# Fitting a minibinder to a helical face of a HepT toxin

The chemical problem at this site was how to cover a patch of small and aliphatic side chains while also satisfying the charged groups around it. Leucine, valine and alanine offer nonpolar surface to bury, but the neighbouring arginines and acids are costly to take out of water without a partner. The target was a HepT family RNase toxin from a type VII toxin-antitoxin system of Tessaracoccus.

Target sequence, possibly a single domain of the protein: MVPKQFSDVVVLERLRLIERQLRTLADIEANPDRGVIEQLAVERILTQLVDLAVGINLHIVGSLGNVAPTDAAESFREAAAQGLIPRAVAEALIPSVGMRNVLIHEYVRVDEQRVNKAVPLALEQFERYVQSVARWLAAHAG

Starting minibinder, 76 residues: SEELDADGLTPEEREERRAAIEGGPLEILLRVAYRYFSREEFRELARAQLKRRGITDPEEIEEAVDAFEAKFKAEQ

The predicted pose of the binder on its target:
Amino acid sequence: MVPKQFSDVVVLERLRLIERQLRTLADIEANPDRGVIEQLAVERILTQLVDLAVGINLHIVGSLGNVAPTDAAESFREAAAQGLIPRAVAEALIPSVGMRNVLIHEYVRVDEQRVNKAVPLALEQFERYVQSVARWLAAHAG
Amino acid sequence: SEELDADGLTPEEREERRAAIEGGPLEILLRVAYRYFSREEFRELARAQLKRRGITDPEEIEEAVDAFEAKFKAEQ
Repeated sequence: MVPKQFSDVVVLERLRLIERQLRTLADIEANPDRGVIEQLAVERILTQLVDLAVGINLHIVGSLGNVAPTDAAESFREAAAQGLIPRAVAEALIPSVGMRNVLIHEYVRVDEQRVNKAVPLALEQFERYVQSVARWLAAHAG
Repeated sequence: SEELDADGLTPEEREERRAAIEGGPLEILLRVAYRYFSREEFRELARAQLKRRGITDPEEIEEAVDAFEAKFKAEQ
């Protein structure tokens, strides 16, 4: 049974922001001359992508069931369990939660090489995330 | 003189209905579909979503889908 009170606007607005951030990230990745400002933008985009996706996960999971995930990684697992995204996508995105935490709370420990290796993975897996959520919305929202 | 469509609307009323859909949640979904699905999947999804929102005239549906597609193509 799908609750009738979830807000597809909340999900759609977050999808729009994810899509915009993915385009910006791809533009930066396509430019080999990355300076300090572009590097800071990459780091902010990576944290924002995770936070936006977690927000979608929490909203949908909450509207379908009564148990809210207690942490960001669990939100991805439950999103997969509810059919919002494939399990493979959830498993691929869970490590990005750890990177988001480092970027926000442990700035002096940020390893630029590790961040840069995360960019192509984020582009690929968040694209799959967006596709899955859009298909779910088309099937479940009006 | 103006001709009415299958829904009893003038061309001006049809344009007003389409304009009210633009900028809202449907447009967000359609833009995502345009960018991440095949063209055929995008157009099928767009038709279904417009029908759900009360646009049943086939000519009006195709015009709206063409307009969204052209808009999203220009944004690339």

All structures and binding outcomes here were computed, and none was measured.

At the start, the binder's second helix laid P25, I28 and L29 across target V9, L12, R16 and A134. Binder R35 paired with target E19, while binder Y36 and F37 both touched target Q131. From the third helix, binder E41 paired with target R135, and binder L45 and R52 met the target around A138. Each trial made its swaps in the working design, meaning the best design up to that point.

## 1. F37E and R53L

Relative to the working design, F37E with R53L was predicted to bind far worse, and both were dropped. Binder F37, in a loop, had rested against target Q131 and R135, while binder R53 only grazed target G142. The variant had no reliable bound structure, so the loss of aromatic packing was only a possible cause.

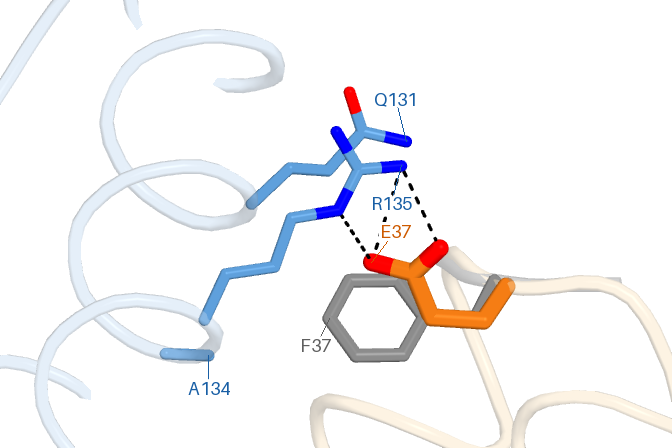
Binder swap F37E, with the old side chain in gray, the new one in orange, and target Q131, A134 and R135 in blue. Only one of the repeated predictions is pictured each time, with dashes for its possible hydrogen bonds; the text follows the consensus of the predictions, so the two can differ.

## 2. R18F and I28E

With R18F and I28E in place, modelled binding was much weaker, and the working design stood. Binder R18, in the first helix, had no lasting target contact, whereas binder I28 lay against target L12 and R16. The variant could not be placed with confidence, and neither swap could be blamed alone.

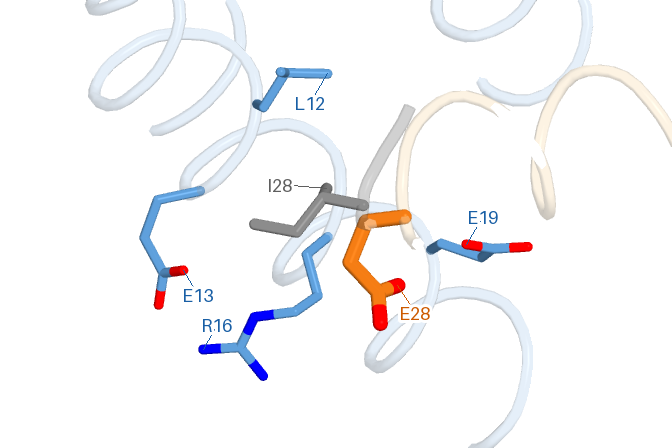
Binder swap I28E beside target L12, E13, R16 and E19.

## 3. F37Y and E41M

F37Y with E41M came out far behind the working design in the predictions and was discarded. Tyrosine added a hydroxyl to the ring that had met target Q131 and R135, and methionine removed the charge that had paired with R135. Disturbing that arginine's partners may have been costly, but no dependable complex emerged to show it.

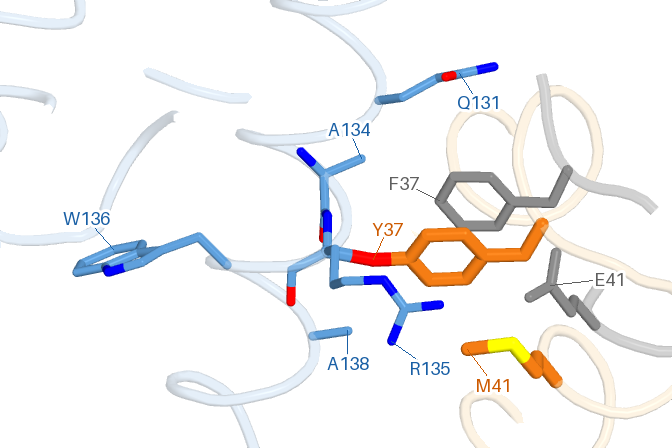
Binder swaps F37Y and E41M near target Q131, R135 and A138.

## 4. I28L and Y36R

Swapping in I28L and Y36R gave a much weaker predicted binder, which was not kept. Binder I28 had touched target L12 and R16, and binder Y36 had nestled among target E19, E127, V130 and Q131. The new arrangement was uncertain. Despite the nearby acids, a flexible arginine plausibly could not replace the ring's packing, though the leucine may also have contributed.

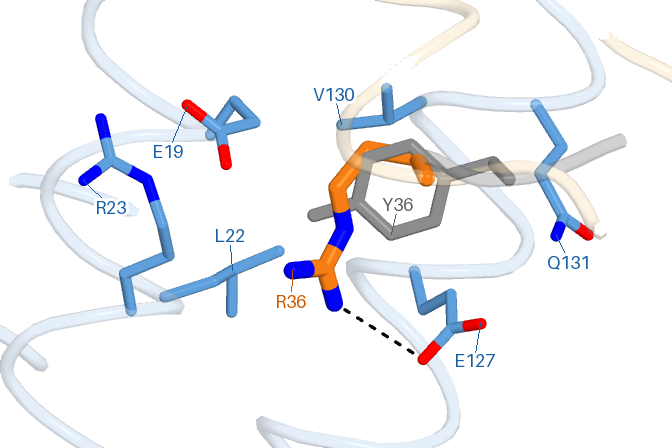
Binder swap Y36R among target E19, R23, E127, V130 and Q131.

## 5. L29Y and L45I

The thing to know about L29Y with L45I was that it greatly weakened the computed interaction, so neither swap stayed. Binder L29 had covered target L12 and A134, and binder L45 had covered target A138. A bulky phenol or a branch close to the backbone might have fitted these nonpolar spots poorly, although no trustworthy structure was available.

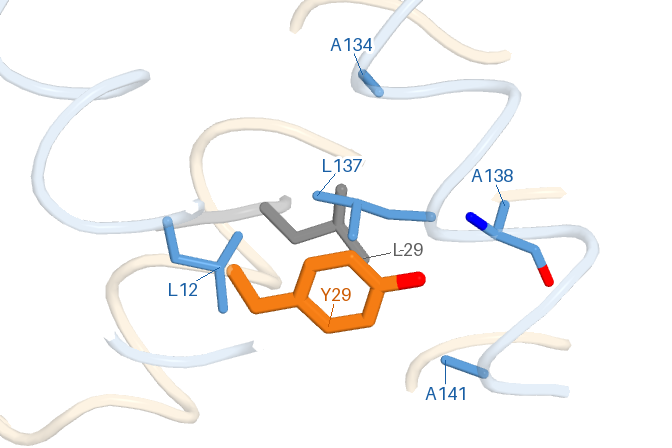
Binder swap L29Y facing target L12, A134, L137 and A138.

## 6. R35T and L45K

Compared with the working design, R35T with L45K was expected to bind far worse and was set aside. Binder R35 had formed a salt bridge with target E19 while sitting near the like charge of target R23. Threonine could do neither, and lysine put a charge where binder L45 had met target A138. The variant's placement was unresolved, leaving either swap a possible cause.

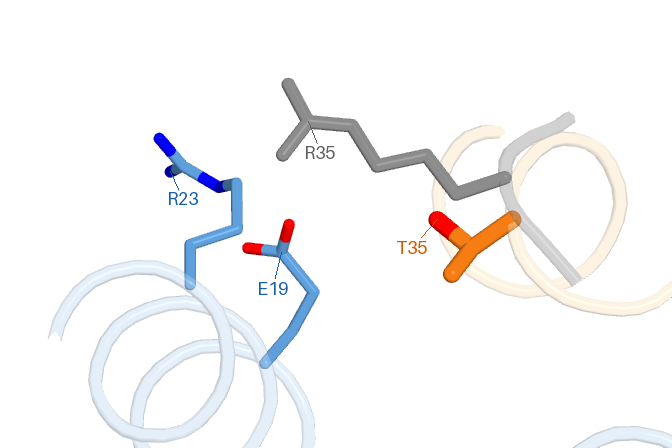
Binder swap R35T, laid onto the earlier design's pose, with target E19 and R23.

## 7. I28L and R35I

With I28L and R35I, predicted binding fell far below that of the working design, which was retained. The first swap reshaped the side chain next to target L12 and R16, and the second removed the positive partner of target E19. No convincing complex was found. Both replacements of binder R35 had now accompanied large losses, suggesting that its salt bridge was useful.

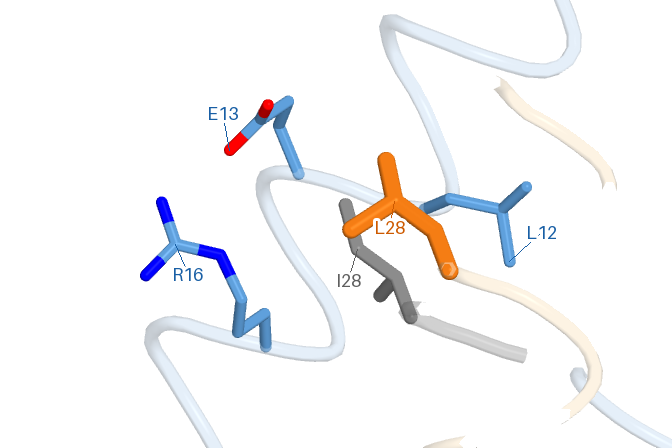
Binder swap I28L beside target L12, E13 and R16.

## 8. L29A and Q49A

When modelled, L29A with Q49A finished far behind the working design and was dropped. Binder Q49, in the third helix, had only brushed target A138, while binder L29 had pressed against target L12 and A134. Shortening the leucine seemed the likelier cause, though the new contacts could not be established.

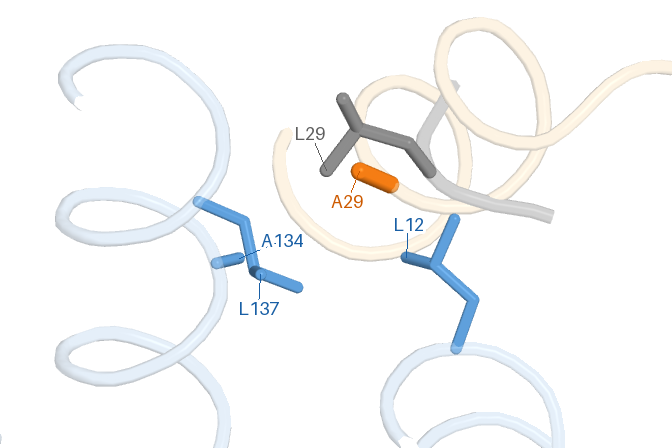
Binder swap L29A with target L12, A134 and L137.

## 9. I28E and A33L

Swapping in I28E and A33L produced a stronger predicted binder, which became the working design. In the second helix, binder A33 had made no steady contact, but L33 reached target A134 and A138. Binder E28 merely grazed target L12, giving up the isoleucine's packing there and on target R16.

Elsewhere, binder L29 gained target L137, binder Y36 hydrogen-bonded to target E19, and binder Q49 bonded to the backbone of target A141. Binder R35 stopped packing against target E19 and R23 and escaped the latter's charge. Since I28E had also appeared in the large loss of trial 2, leucine covering the two alanines was the more plausible source of the gain, though it was never tested alone.

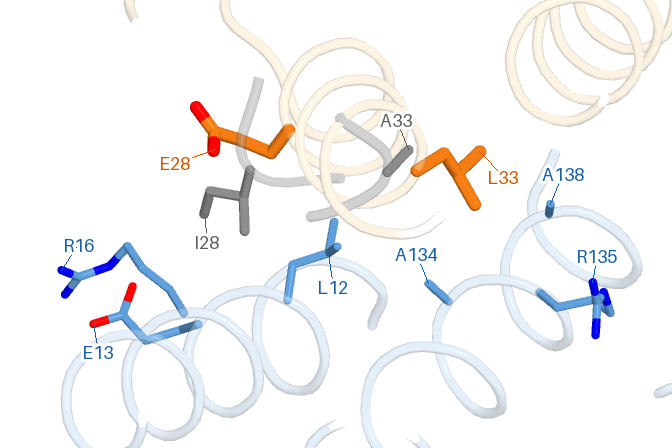
Binder swaps I28E and A33L with target L12, R16, A134 and A138.

## 10. L29F and R53W

The computed effect of L29F with R53W was to weaken the interaction, and neither was kept. Binder F29 held the leucine's contacts with target L12, A134, L137 and A138 and added target F6. Binder R53 had lain against target G142, whereas W53 just skimmed target K4 and F6. The binder shifted, losing hydrogen bonds to target E19 and A141 while gaining one to A138. The larger rings may have pushed it out of register.

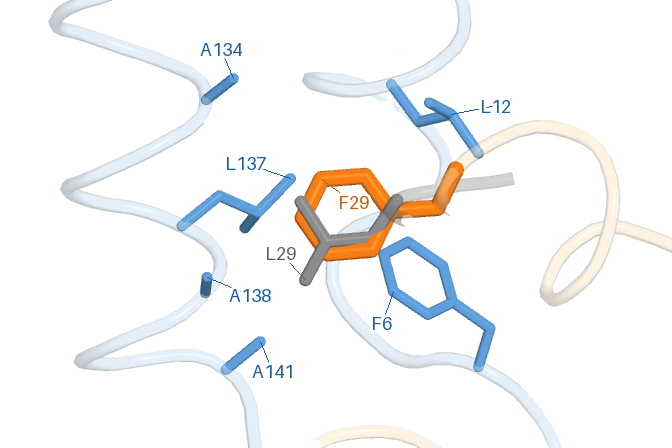
Binder swap L29F among target F6, L12, A134, L137 and A138.

## 11. Y36F and F37E

Relative to the working design, Y36F with F37E was predicted to bind about the same, so nothing was carried forward. Binder F36 still packed against target E127, V130 and Q131 but lost the hydrogen bonds to target E19 and Q131. Binder E37 traded ring packing for a salt bridge to target R135, which binder E41 relinquished. Gains and losses apparently balanced, and F37E, part of a large loss in trial 1, was tolerated in this setting.

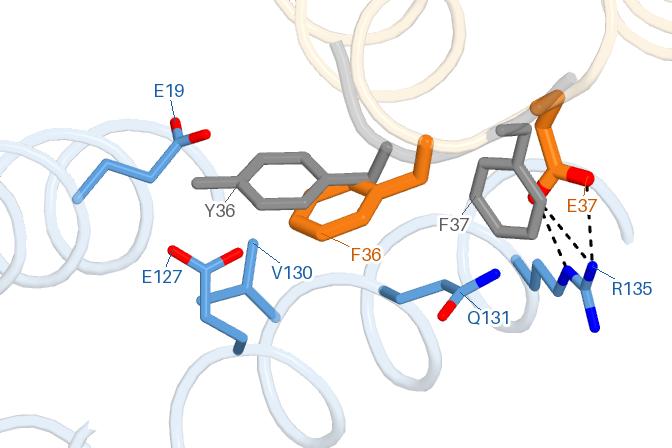
Binder swaps Y36F and F37E with target E19, E127, V130, Q131 and R135.

## 12. P25Y and E41D

With P25Y and E41D in place, modelled binding was about unchanged, and the working design stayed. Binder P25 had touched target V9, and Y25 spread over Q5, D8 and L12 as well. The shorter D41 hardly reached target R135 and lost that salt bridge, while binder E28 gained one with target R16. New contacts at one end may have offset losses at the other.

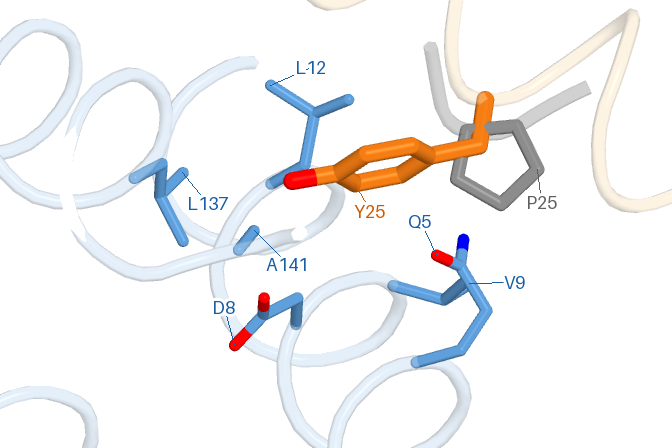
Binder swap P25Y near target Q5, D8, V9 and L12.

## 13. Y36S and Q49F

Y36S with Q49F landed far behind the working design in the predictions and was rejected. Binder S36 kept its backbone hydrogen bond to target Q131 but lost all the ring's packing and the bond to target E19. Binder F49 lay against target L137 and A138, without glutamine's bonds to the backbone of target A138 and A141. Read beside trial 11, this suggested that the ring at binder position 36 mattered more than its hydroxyl, although Q49F could share the blame.

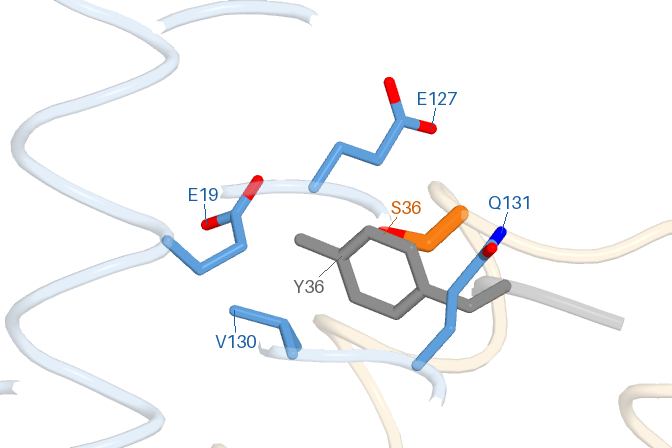
Binder swap Y36S with target E19, E127, V130 and Q131.

## 14. E28M and Q49M

Introducing E28M and Q49M left a weaker predicted binder, which was discarded. Binder M28 packed against target L12 and E13, where glutamate had scarcely touched L12. Binder M49 stayed on target A138 but could not donate glutamine's hydrogen bonds to the target backbone. The extra packing probably did not repay the lost polar contacts.

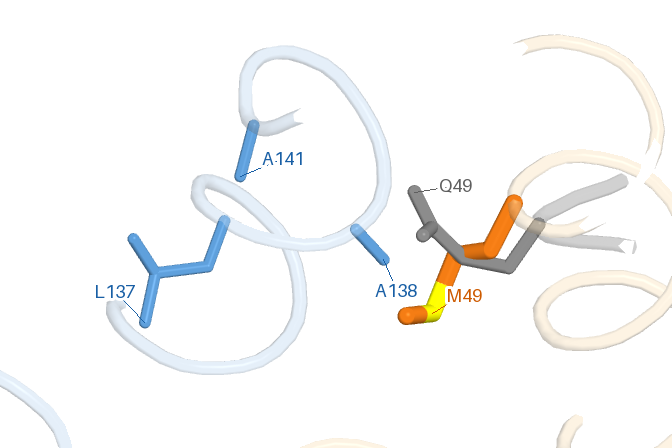
Binder swap Q49M beside target L137, A138 and A141.

## 15. E28P and L45H

The main point about E28P with L45H was that it sharply weakened the modelled interaction, so both were dropped. Binder E28 had made only glancing contact with target L12, and binder L45 had sat on target A138. No reliable pose remained. Proline may have disrupted the second helix, or the more polar histidine may have been a poor cover for alanine.

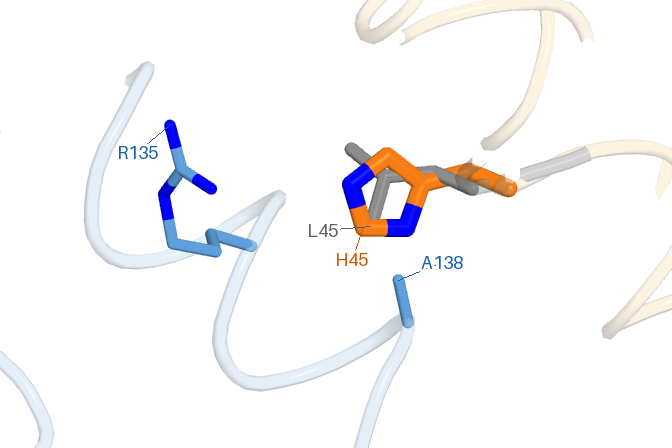
Binder swap L45H near target R135 and A138.

## 16. V32L and Q49N

Against the working design, V32L with Q49N was predicted to bind better, and both swaps were carried forward. Binder V32, in the second helix, had touched target A134, and the longer L32 also reached target L15. Binder N49 kept the packing and backbone hydrogen bond at target A138 but lost the bond to A141, while binder R52 gained one to the A138 backbone. The pair plausibly extended the nonpolar cover while preserving a polar hold.

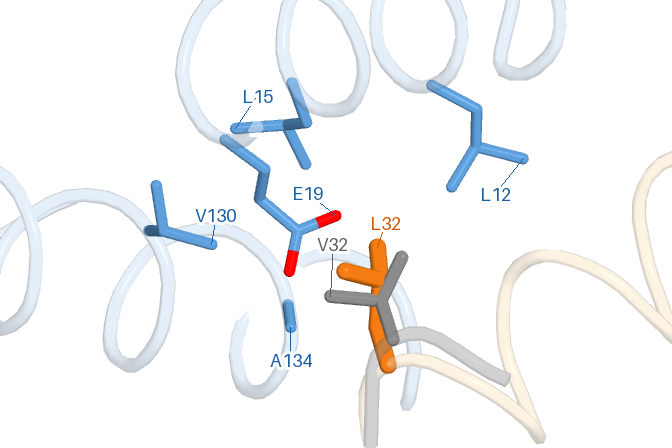
Binder swap V32L among target L12, L15, V130 and A134.

## 17. E41S and N49Q

With E41S and N49Q, computed binding was much weaker than for the working design, which remained in place. Binder S41 had no steady target contact, ending the salt bridge to target R135. Binder Q49 kept the hydrogen bond to target A138 but not the packing. Glutamine had served in earlier working designs, so suspicion leaned toward E41S, although the reversal may have undone part of the preceding gain.

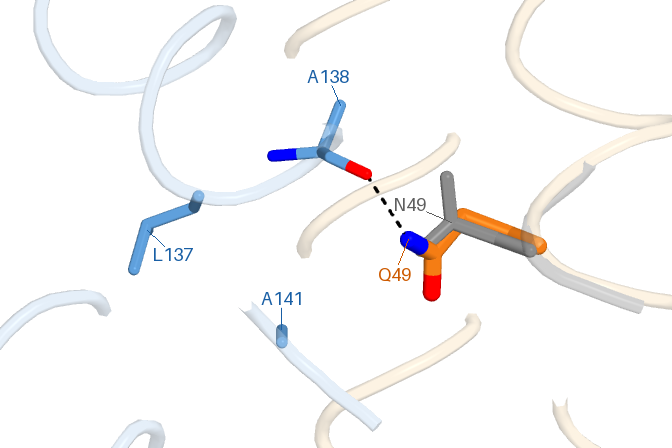
Binder swap N49Q beside target L137, A138 and A141.

## 18. F37I and E41T

F37I with E41T was predicted to trail the working design by a wide margin and was not adopted. Binder I37 still packed against target Q131 and R135, as phenylalanine had, but T41 only brushed R135 in place of a salt bridge. Removing the acid again looked costly, though the missing ring could also have mattered.

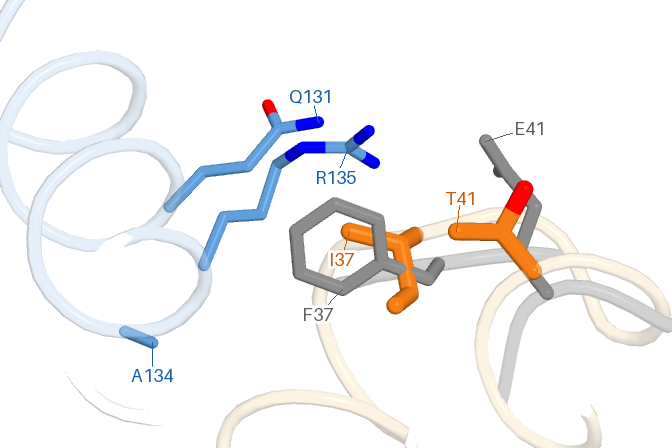
Binder swaps F37I and E41T with target Q131, A134 and R135.

## 19. E13Q and A64I

Swapping in E13Q and A64I yielded a stronger predicted binder, and both were kept. These positions, in the binder's first and fourth helices, had no steady target contact before or after. Elsewhere, binder E28 settled onto target L12, binder N49 bonded to the backbone of target A141, and binder R52 moved a backbone bond from target A138 to H140. Binder E41 lost its salt bridge to target R135. The contacts did not explain how the swaps helped.

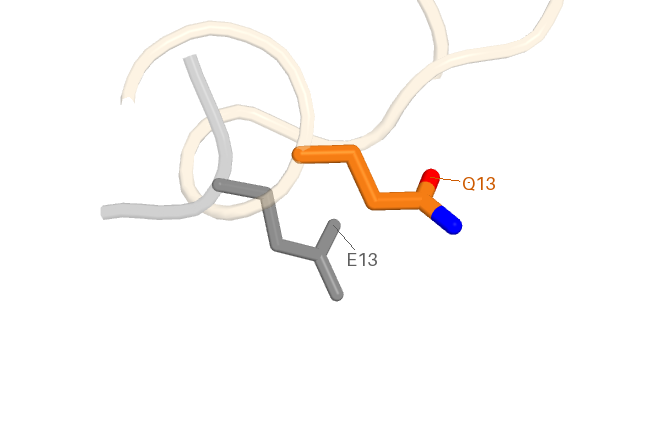
Binder swap E13Q, with no target residue close enough to be drawn.

## The resulting design

The best design overall had this sequence: SEELDADGLTPEQREERRAAIEGGPLEELLRLLYRYFSREEFRELARANLKRRGITDPEEIEEIVDAFEAKFKAEQ

It carried E13Q, I28E, V32L, A33L, Q49N and A64I. It was predicted to bind far better than the start, with a confidently modelled interface.

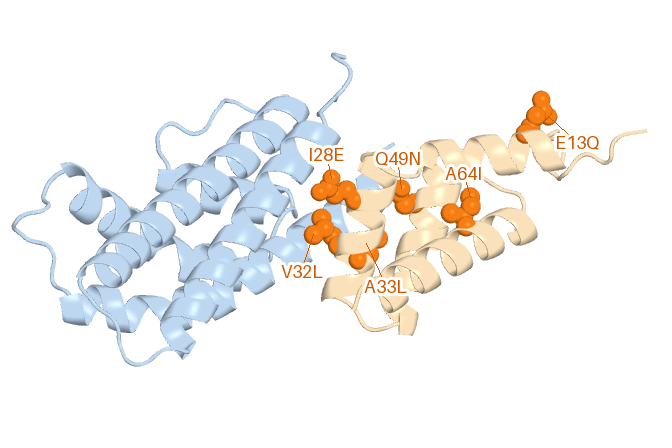
The whole final complex, with the target in pale blue, the binder in pale orange, and side chains that differ from the start as orange spheres.

## What this target wanted

The predictions favored leucines at binder positions 29, 32, 33 and 45, covering target L15, A134, L137 and A138. Beside them, they favored an aromatic ring at binder position 36, against target E127, V130 and Q131, with binder F37 resting on target Q131 and R135. An amide at binder position 49 and the arginine at 52 supplied hydrogen bonds to the target backbone at A138, H140 and A141.

Around the edge, the favored design matched charges: binder E28 with target R16, binder R35 with target E19, and binder R53 with target D8. An acid at binder position 41 also appeared preferable, since every neutral replacement accompanied a large predicted loss. Its salt bridge could not be the whole reason, because the best design lacked it.

The predictions argued against shrinking binder L29 or making it aromatic, removing the ring at 36 or the arginine at 35, placing polar groups at 45, giving up the amide at 49, and putting proline at 28. Because the swaps always came in pairs, each of these preferences remained an inference.